# Side-chain substitutions in a minibinder against a DUF6883 protein

The target was a DUF6883 domain-containing protein from Cyanophyceae.

Target sequence: MKLKEIVSDLFIDPRKLAEYALNSDNPAGSDKAIIFQRRLGFDRENYELLLAQISAKTLDAEAILGLNDKHGQRYTVDLEIVGTQGQQEIVRTGWIVEPGSNVARLVTLFVRR

Starting binder sequence: MEGLSKEEKAEIFNSIKSSLRKAFYDVKKAGTLYAEKKKEIIEEMLEINIEIMYELGLIGPFQ

The predicted pose of the binder on its target:
Amino acid sequence: MKLKEIVSDLFIDPRKLAEYALNSDNPAGSDKAIIFQRRLGFDRENYELLLAQISAKTLDAEAILGLNDKHGQRYTVDLEIVGTQGQQEIVRTGWIVEPGSNVARLVTLFVRR
Amino acid sequence: MEGLSKEEKAEIFNSIKSSLRKAFYDVKKAGTLYAEKKKEIIEEMLEINIEIMYELGLIGPFQ
């Protein structure tokens, strides 16, 4: 089942992407940031290259059903991402759809090994 | 991990991650022999830790 069959749109907060997932100086997300830079060459200076690929690919990708709680329904979407030097890796993205919403909100991402 | 709560699992994995992070930082700061190779290996261990935590449902929003 593709994510576009569940939601009509995506919300990605670019500051969360840049400040937590791609900022190696932030203790909350620094482990992921180190791996993103090492495997794909992404950092907070070029994060828009990653954002553009996620925005373009996620709705057409397969959605794996995750936890459901009072905050909403979670989905996992694995994406093929091309790095700054042509590297190819799978990036696992985590999404939440709040009750009554038709928008998937990005809540985490990391490079799959 | 049988018999452990979700909170107990998270504590164990976060403690391991913290130890790996500290080791990475100590290697980087001290400039020890084989420092670049050691950093590379520790980063791979962090990657595995993160993936397992996600599969077990232990990672919250942007953490």

All structures were computer models, and every effect on binding was predicted from them rather than measured.

## The binder's loops and second helix

The first variant, E2S/G60D, was predicted to be harmless. Binder position 2 had no lasting contact with the target as either residue. In the C-terminal tail, Gly60 had grazed target Val107 and Thr108, and Asp60 grazed only Val107, so little seemed to be at stake. The starting design remained the running best.

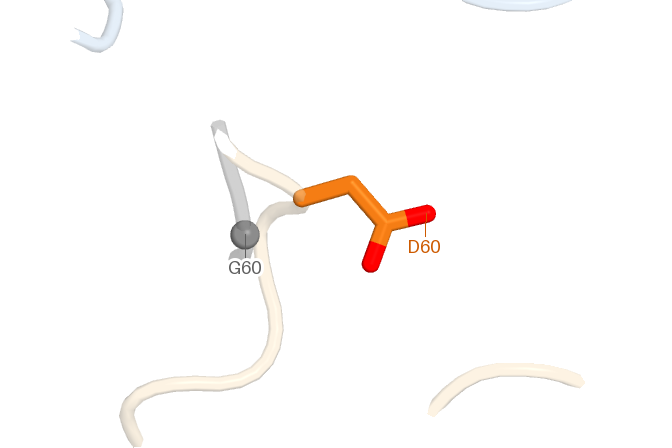
G60D, with no target residue near enough to draw; close-ups show the old side chain in gray, the new one in orange and target residues in blue. These views use one predicted model apiece and draw its polar contacts as dashes; the text counts only contacts that most of the models share.

E47M/P61D gave much stronger predicted binding and became the running best. On the second helix, Met47 replaced a salt bridge to target Arg39 with packing, kept contact with target Ile35 and Arg113, and reached Val111. Methionine plausibly suited this mixture of aliphatic side chains and arginine stems. However, Asp61 also gained a salt bridge to target Arg74, so neither substitution could take sole credit.

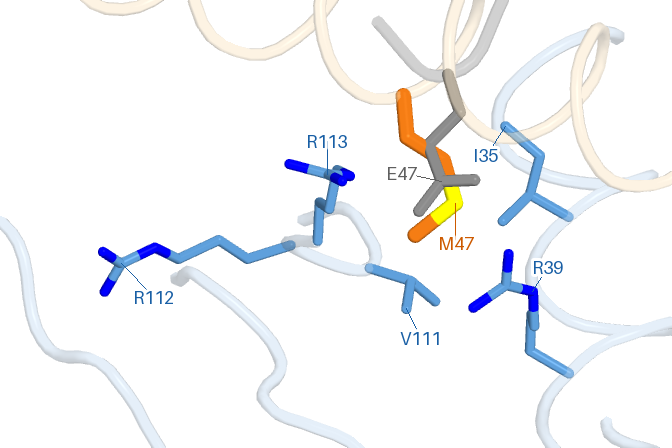
E47M among target Ile35, Arg39, Val111, Arg112 and Arg113.

E43D/Q63E was expected to hurt badly and was set aside. Binder Glu43 had formed salt bridges with both target Arg38 and Arg39, whereas aspartate, one methylene shorter, bridged only to Arg38. Lost reach was one possible cause, but the tail's contacts changed too, with Glu63 pairing with target Arg74.

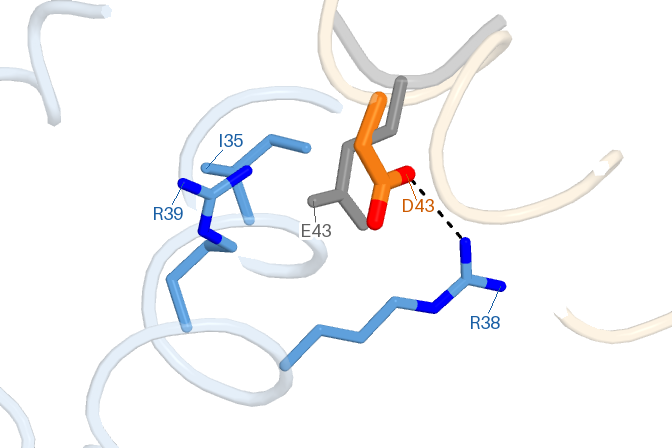
E43D beside target Ile35, Arg38 and Arg39.

Predicted binding was weaker with Y54W, so tyrosine stayed. Binder Tyr54 had hydrogen-bonded to target Thr76 and lain against Arg92, Gly94, Thr108 and Phe110 on the target's strands. Tryptophan still bonded to Thr76 but left Arg92 and Phe110 for target Arg74, Trp95 and Val107. The larger ring apparently fitted the original site less well.

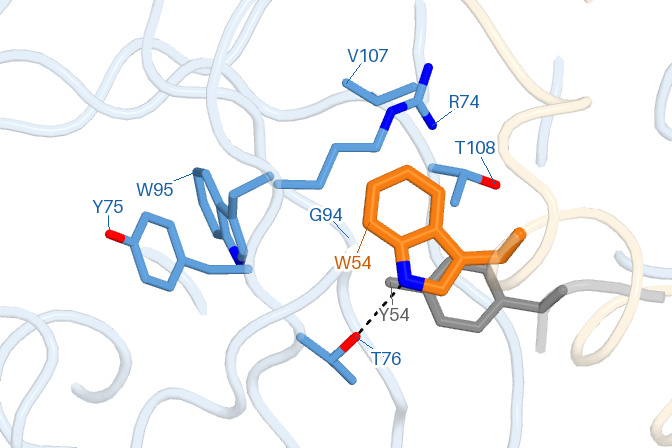
Y54W with target Arg74, Thr76, Gly94, Trp95, Val107 and Thr108.

## Around target Asp31 and Ile34

R21H/Y25W was predicted to be neutral and was not carried forward. On the first helix, His21 gave up arginine's salt bridge to target Asp31 but rested against Ser30, Asp31 and Ile34. Trp25 touched target Ile34, as tyrosine had. The added packing may have offset the lost charge pair.

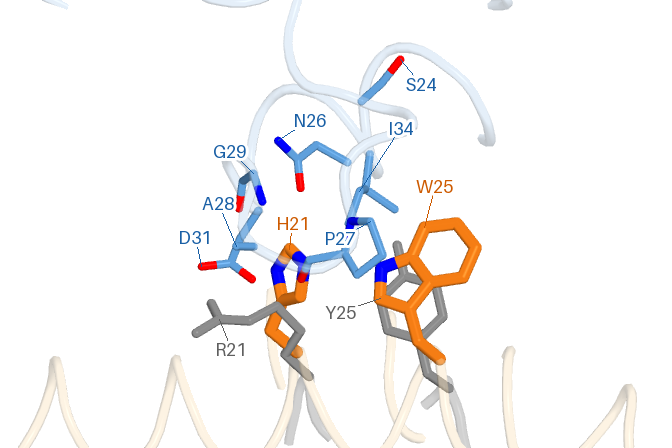
R21H/Y25W near target Pro27, Ala28, Asp31 and Ile34.

L46I was expected to help, and it joined the running best. Binder Leu46 had only brushed target Asp31 and Ile35, while isoleucine packed against both. Because the two side chains are isomers, the gain probably came from shape, with a branch nearer the backbone fitting the target helix more closely.

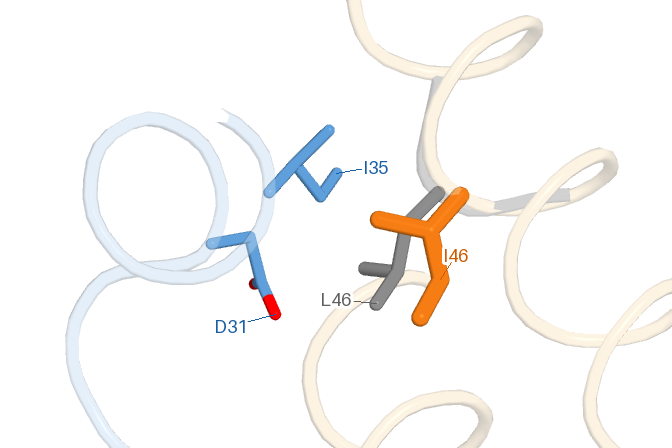
L46I facing target Asp31 and Ile35.

Y25R/I46M was predicted to be very harmful and was rejected. Met46 kept contact with target Asp31 but lost Ile35, again suggesting a preference for isoleucine's shape. Arg25 found no steady partner, where tyrosine had lightly touched target Ile34. Either substitution could have contributed.

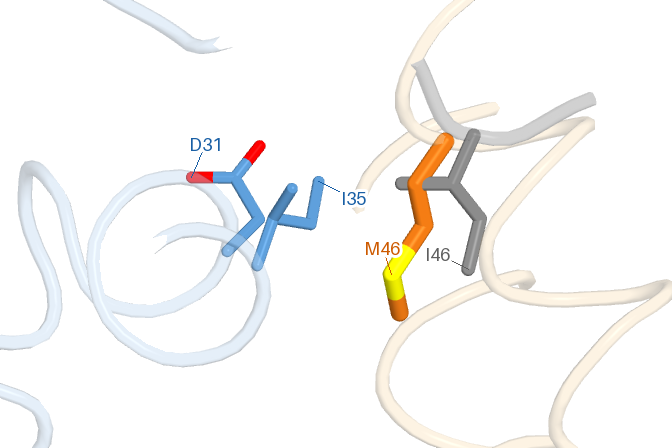
I46M beside target Asp31 and Ile35.

With R21G/D61N, predicted binding was far weaker, and the running best stood. Binder Arg21 had paired with target Asp31 and touched Ile34, while Asp61 had rested on target Val107. The variant could not be placed reliably, leaving its contacts unknown. Glycine removes the side chain and tends to destabilize helices, a plausible but unisolated cause.

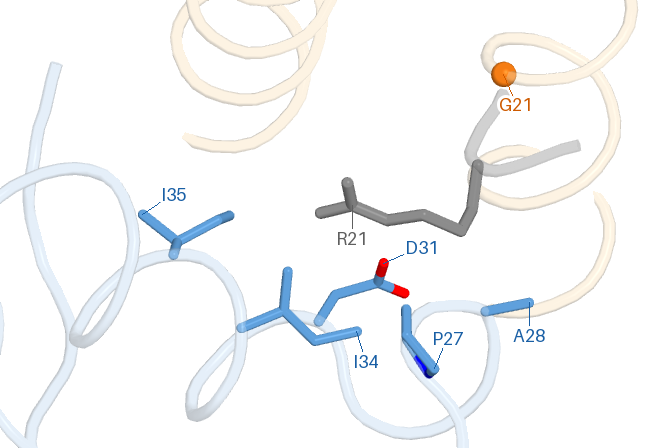
R21G laid onto the earlier design's pose, near target Pro27, Ala28, Asp31, Ile34 and Ile35.

## Across the target's strands and helix

E55Q/D61I was expected to hurt greatly and was dropped. Glutamine removed the charge that binder Glu55 had used to pair with target Arg92, and isoleucine removed another beside target Val107. No dependable binding arrangement emerged. Losing two acids may have reduced attraction to this arginine-rich surface, although there were no new contacts with which to check that idea.

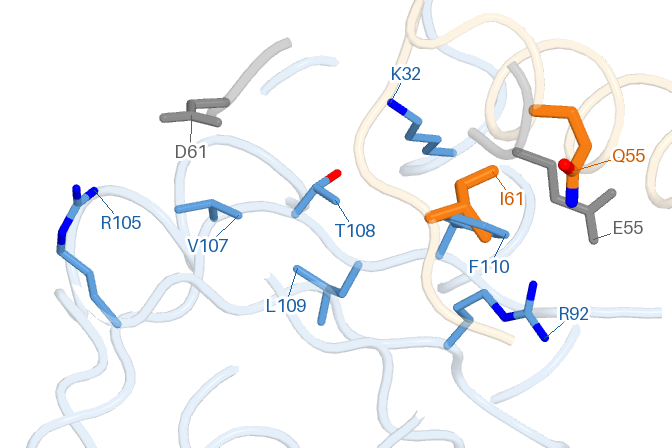
E55Q/D61I laid onto the earlier design's pose, with target Lys32, Arg92, Val107 and Phe110.

I46L/I50A weakened predicted binding and was not kept. Leu46 lost contact with target Ile35. Binder Ile50 had packed against target Lys32 and Phe110, whereas the small alanine only skimmed Asp31 and Phe110. Alanine may have left a gap, but leucine had already proved less favorable at position 46, so the cost at position 50 remained uncertain.

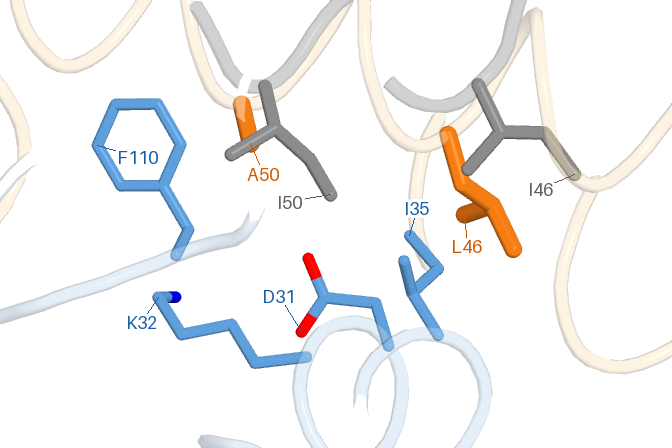
I46L/I50A with target Asp31, Lys32, Ile35 and Phe110.

E43W/D61Y was predicted to be severely harmful and was discarded. Binder Glu43 had bridged target Arg38 and Arg39, which a bulky, neutral tryptophan could not do, and tyrosine replaced the acid next to target Val107. The modelled complex was too uncertain to distinguish lost charge from crowding at either site.

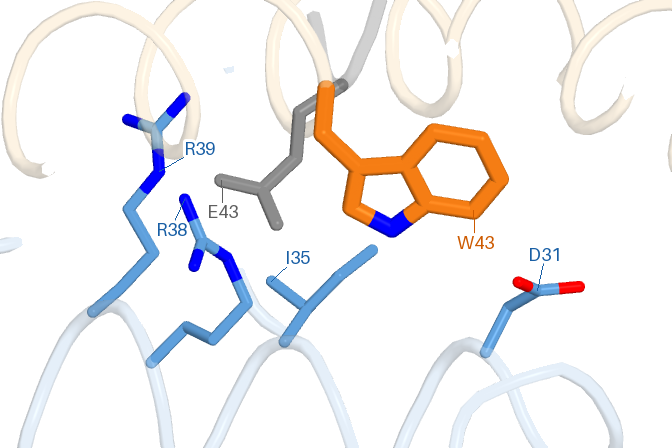
E43W laid onto the earlier design's pose, beside target Asp31, Ile35, Arg38 and Arg39.

R21V/D61P was predicted to be helpful and became the running best. Val21 gave up the salt bridge to target Asp31 and packed against Ser30, Asp31 and Ile34, while the restored Pro61 stayed on target Val107. Binder Lys17 exchanged its own Asp31 salt bridge for hydrogen bonds to the backbone of target Pro27 and Ala28, and binder Phe24 gained contact with Ile34. A better-seated first helix, a stiffer tail or both could have explained the gain.

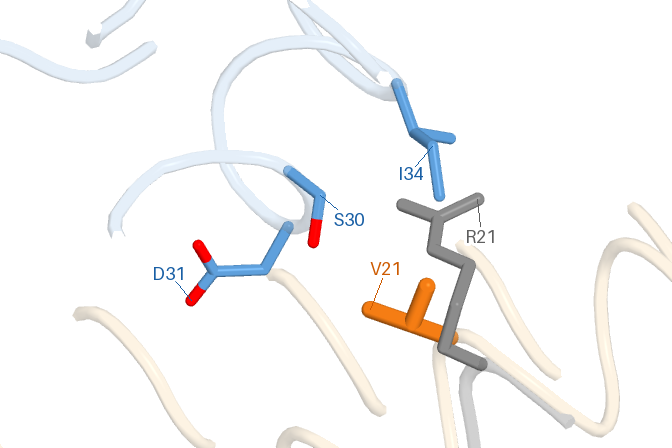
R21V with target Ser30, Asp31 and Ile34, the old binder laid onto the new pose.

## Aromatic contacts and the surroundings of target Arg38

Y54L made predicted binding much weaker, and Tyr54 was retained. Leucine had neither the hydroxyl that had bonded to target Thr76 nor the flat ring that had covered target Gly94, Thr108 and Phe110, and no convincing placement was found. Together with the tryptophan result, this suggested a site closely matched to tyrosine.

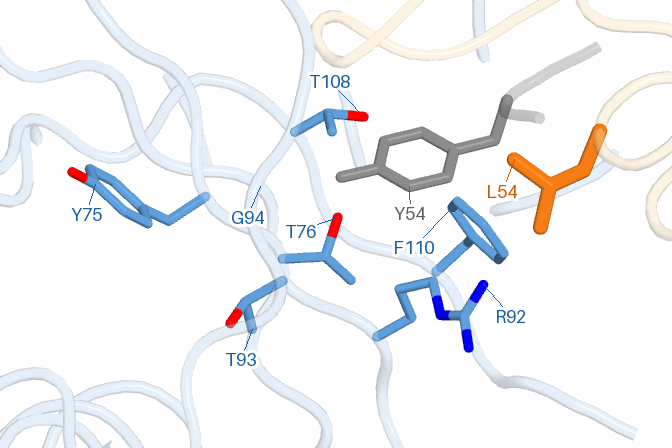
Y54L among target Thr76, Arg92, Gly94, Thr108 and Phe110.

E40Q was expected neither to help nor to hurt, leaving the running best unchanged. Both glutamate and glutamine made only glancing contact with target Arg38. Charge at this peripheral binder position apparently mattered little.

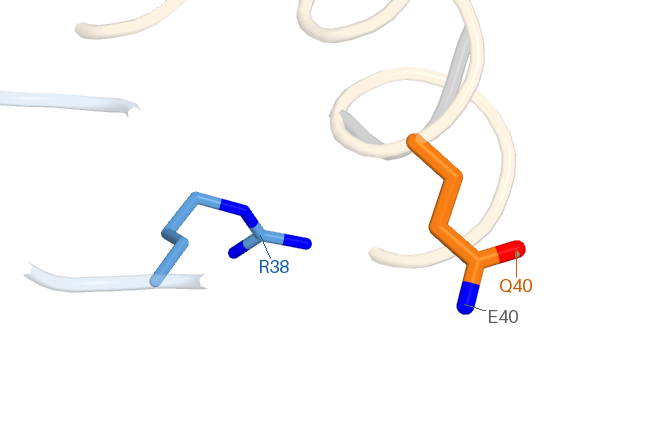
E40Q near target Arg38.

F24A was predicted to be highly harmful and was rejected. Binder Phe24 had lain against target Ile34 and Arg38, and with the ring removed the binder had no reliable position. This single substitution marked Phe24 as important, probably for covering nonpolar target surface and perhaps also for supporting the binder's fold.

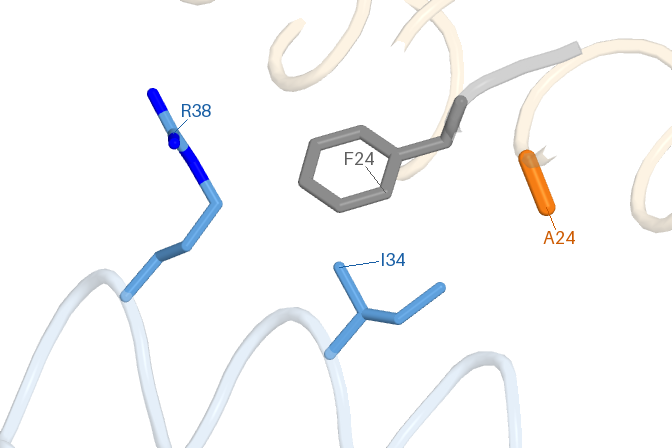
F24A laid onto the earlier design's pose, facing target Ile34 and Arg38.

Far weaker predicted binding followed K39L/I46E, which was not adopted. Leucine removed a potentially repulsive charge near target Arg38. Glutamate, however, put an acid where binder Ile46 had packed against target Asp31, Ile34 and Ile35. Burying a charge beside a like charge seemed the likelier problem, but the paired substitutions and the lack of a trustworthy complex left this unproven.

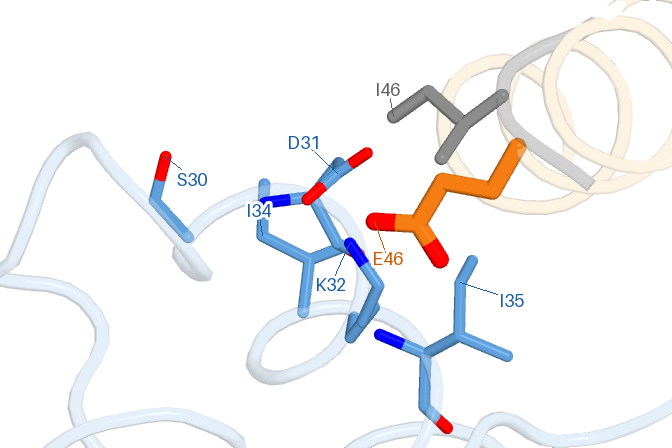
I46E laid onto the earlier design's pose, with target Asp31, Ile34 and Ile35.

Y25R/Y54W was expected to hurt substantially, and the running best was kept. Arg25 lost tyrosine's contact with target Ile34, and Trp54 again left target Arg92 and Phe110. The binder shifted, and its Lys17 lost both hydrogen bonds to the target backbone. The penalty exceeded that of Y54W alone, hinting at a cost from Arg25, although the two variants had different parents.

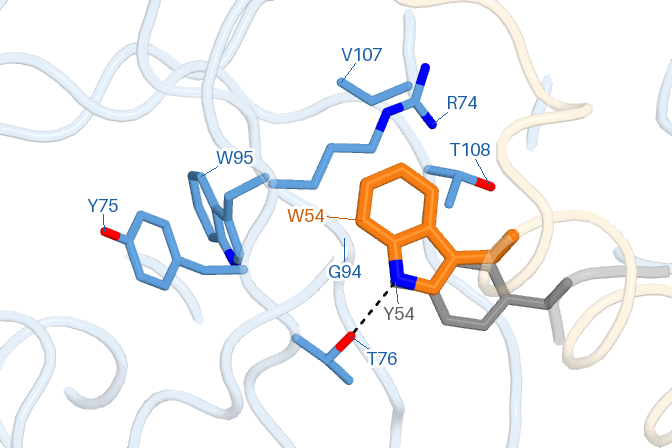
Y54W beside target Arg74, Thr76, Gly94, Trp95, Val107 and Thr108.

## The whole interface

The best design overall carried R21V/L46I/E47M, with position 61 back at its original proline. Its predicted binding was much stronger than that of the start, and its interface was modelled with confidence.

Final binder sequence: MEGLSKEEKAEIFNSIKSSLVKAFYDVKKAGTLYAEKKKEIIEEMIMINIEIMYELGLIGPFQ

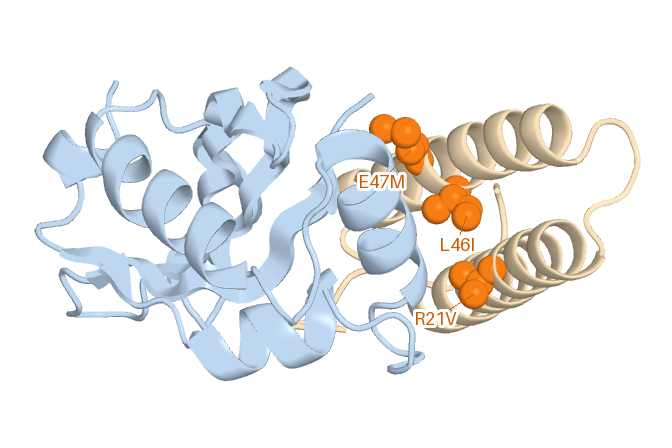
The final complex, with the target in pale blue, the binder in pale orange and side chains that differ from the start as orange spheres.

Along the target helix bearing Asp31, Ile34 and Ile35, the predictions favored well-fitted nonpolar side chains. Single substitutions supported an aromatic ring at binder position 24 and isoleucine at 46, whereas the evidence for Val21, Tyr25, Met47 and Ile50 came only from paired changes. On the target's strands, they favored tyrosine at binder position 54, combining ring packing with a hydrogen bond to target Thr76.

The preferred design also kept binder Glu43, long enough to reach target Arg38 and Arg39, and a tail with Pro61 and the unvaried Phe62 against target Val107. The predictions argued against leucine or tryptophan at binder position 54 and alanine at 24. Less certainly, because each came with another substitution, they disfavored glycine at 21, arginine at 25, aspartate or tryptophan at 43, methionine or glutamate at 46, and asparagine, isoleucine or tyrosine at 61.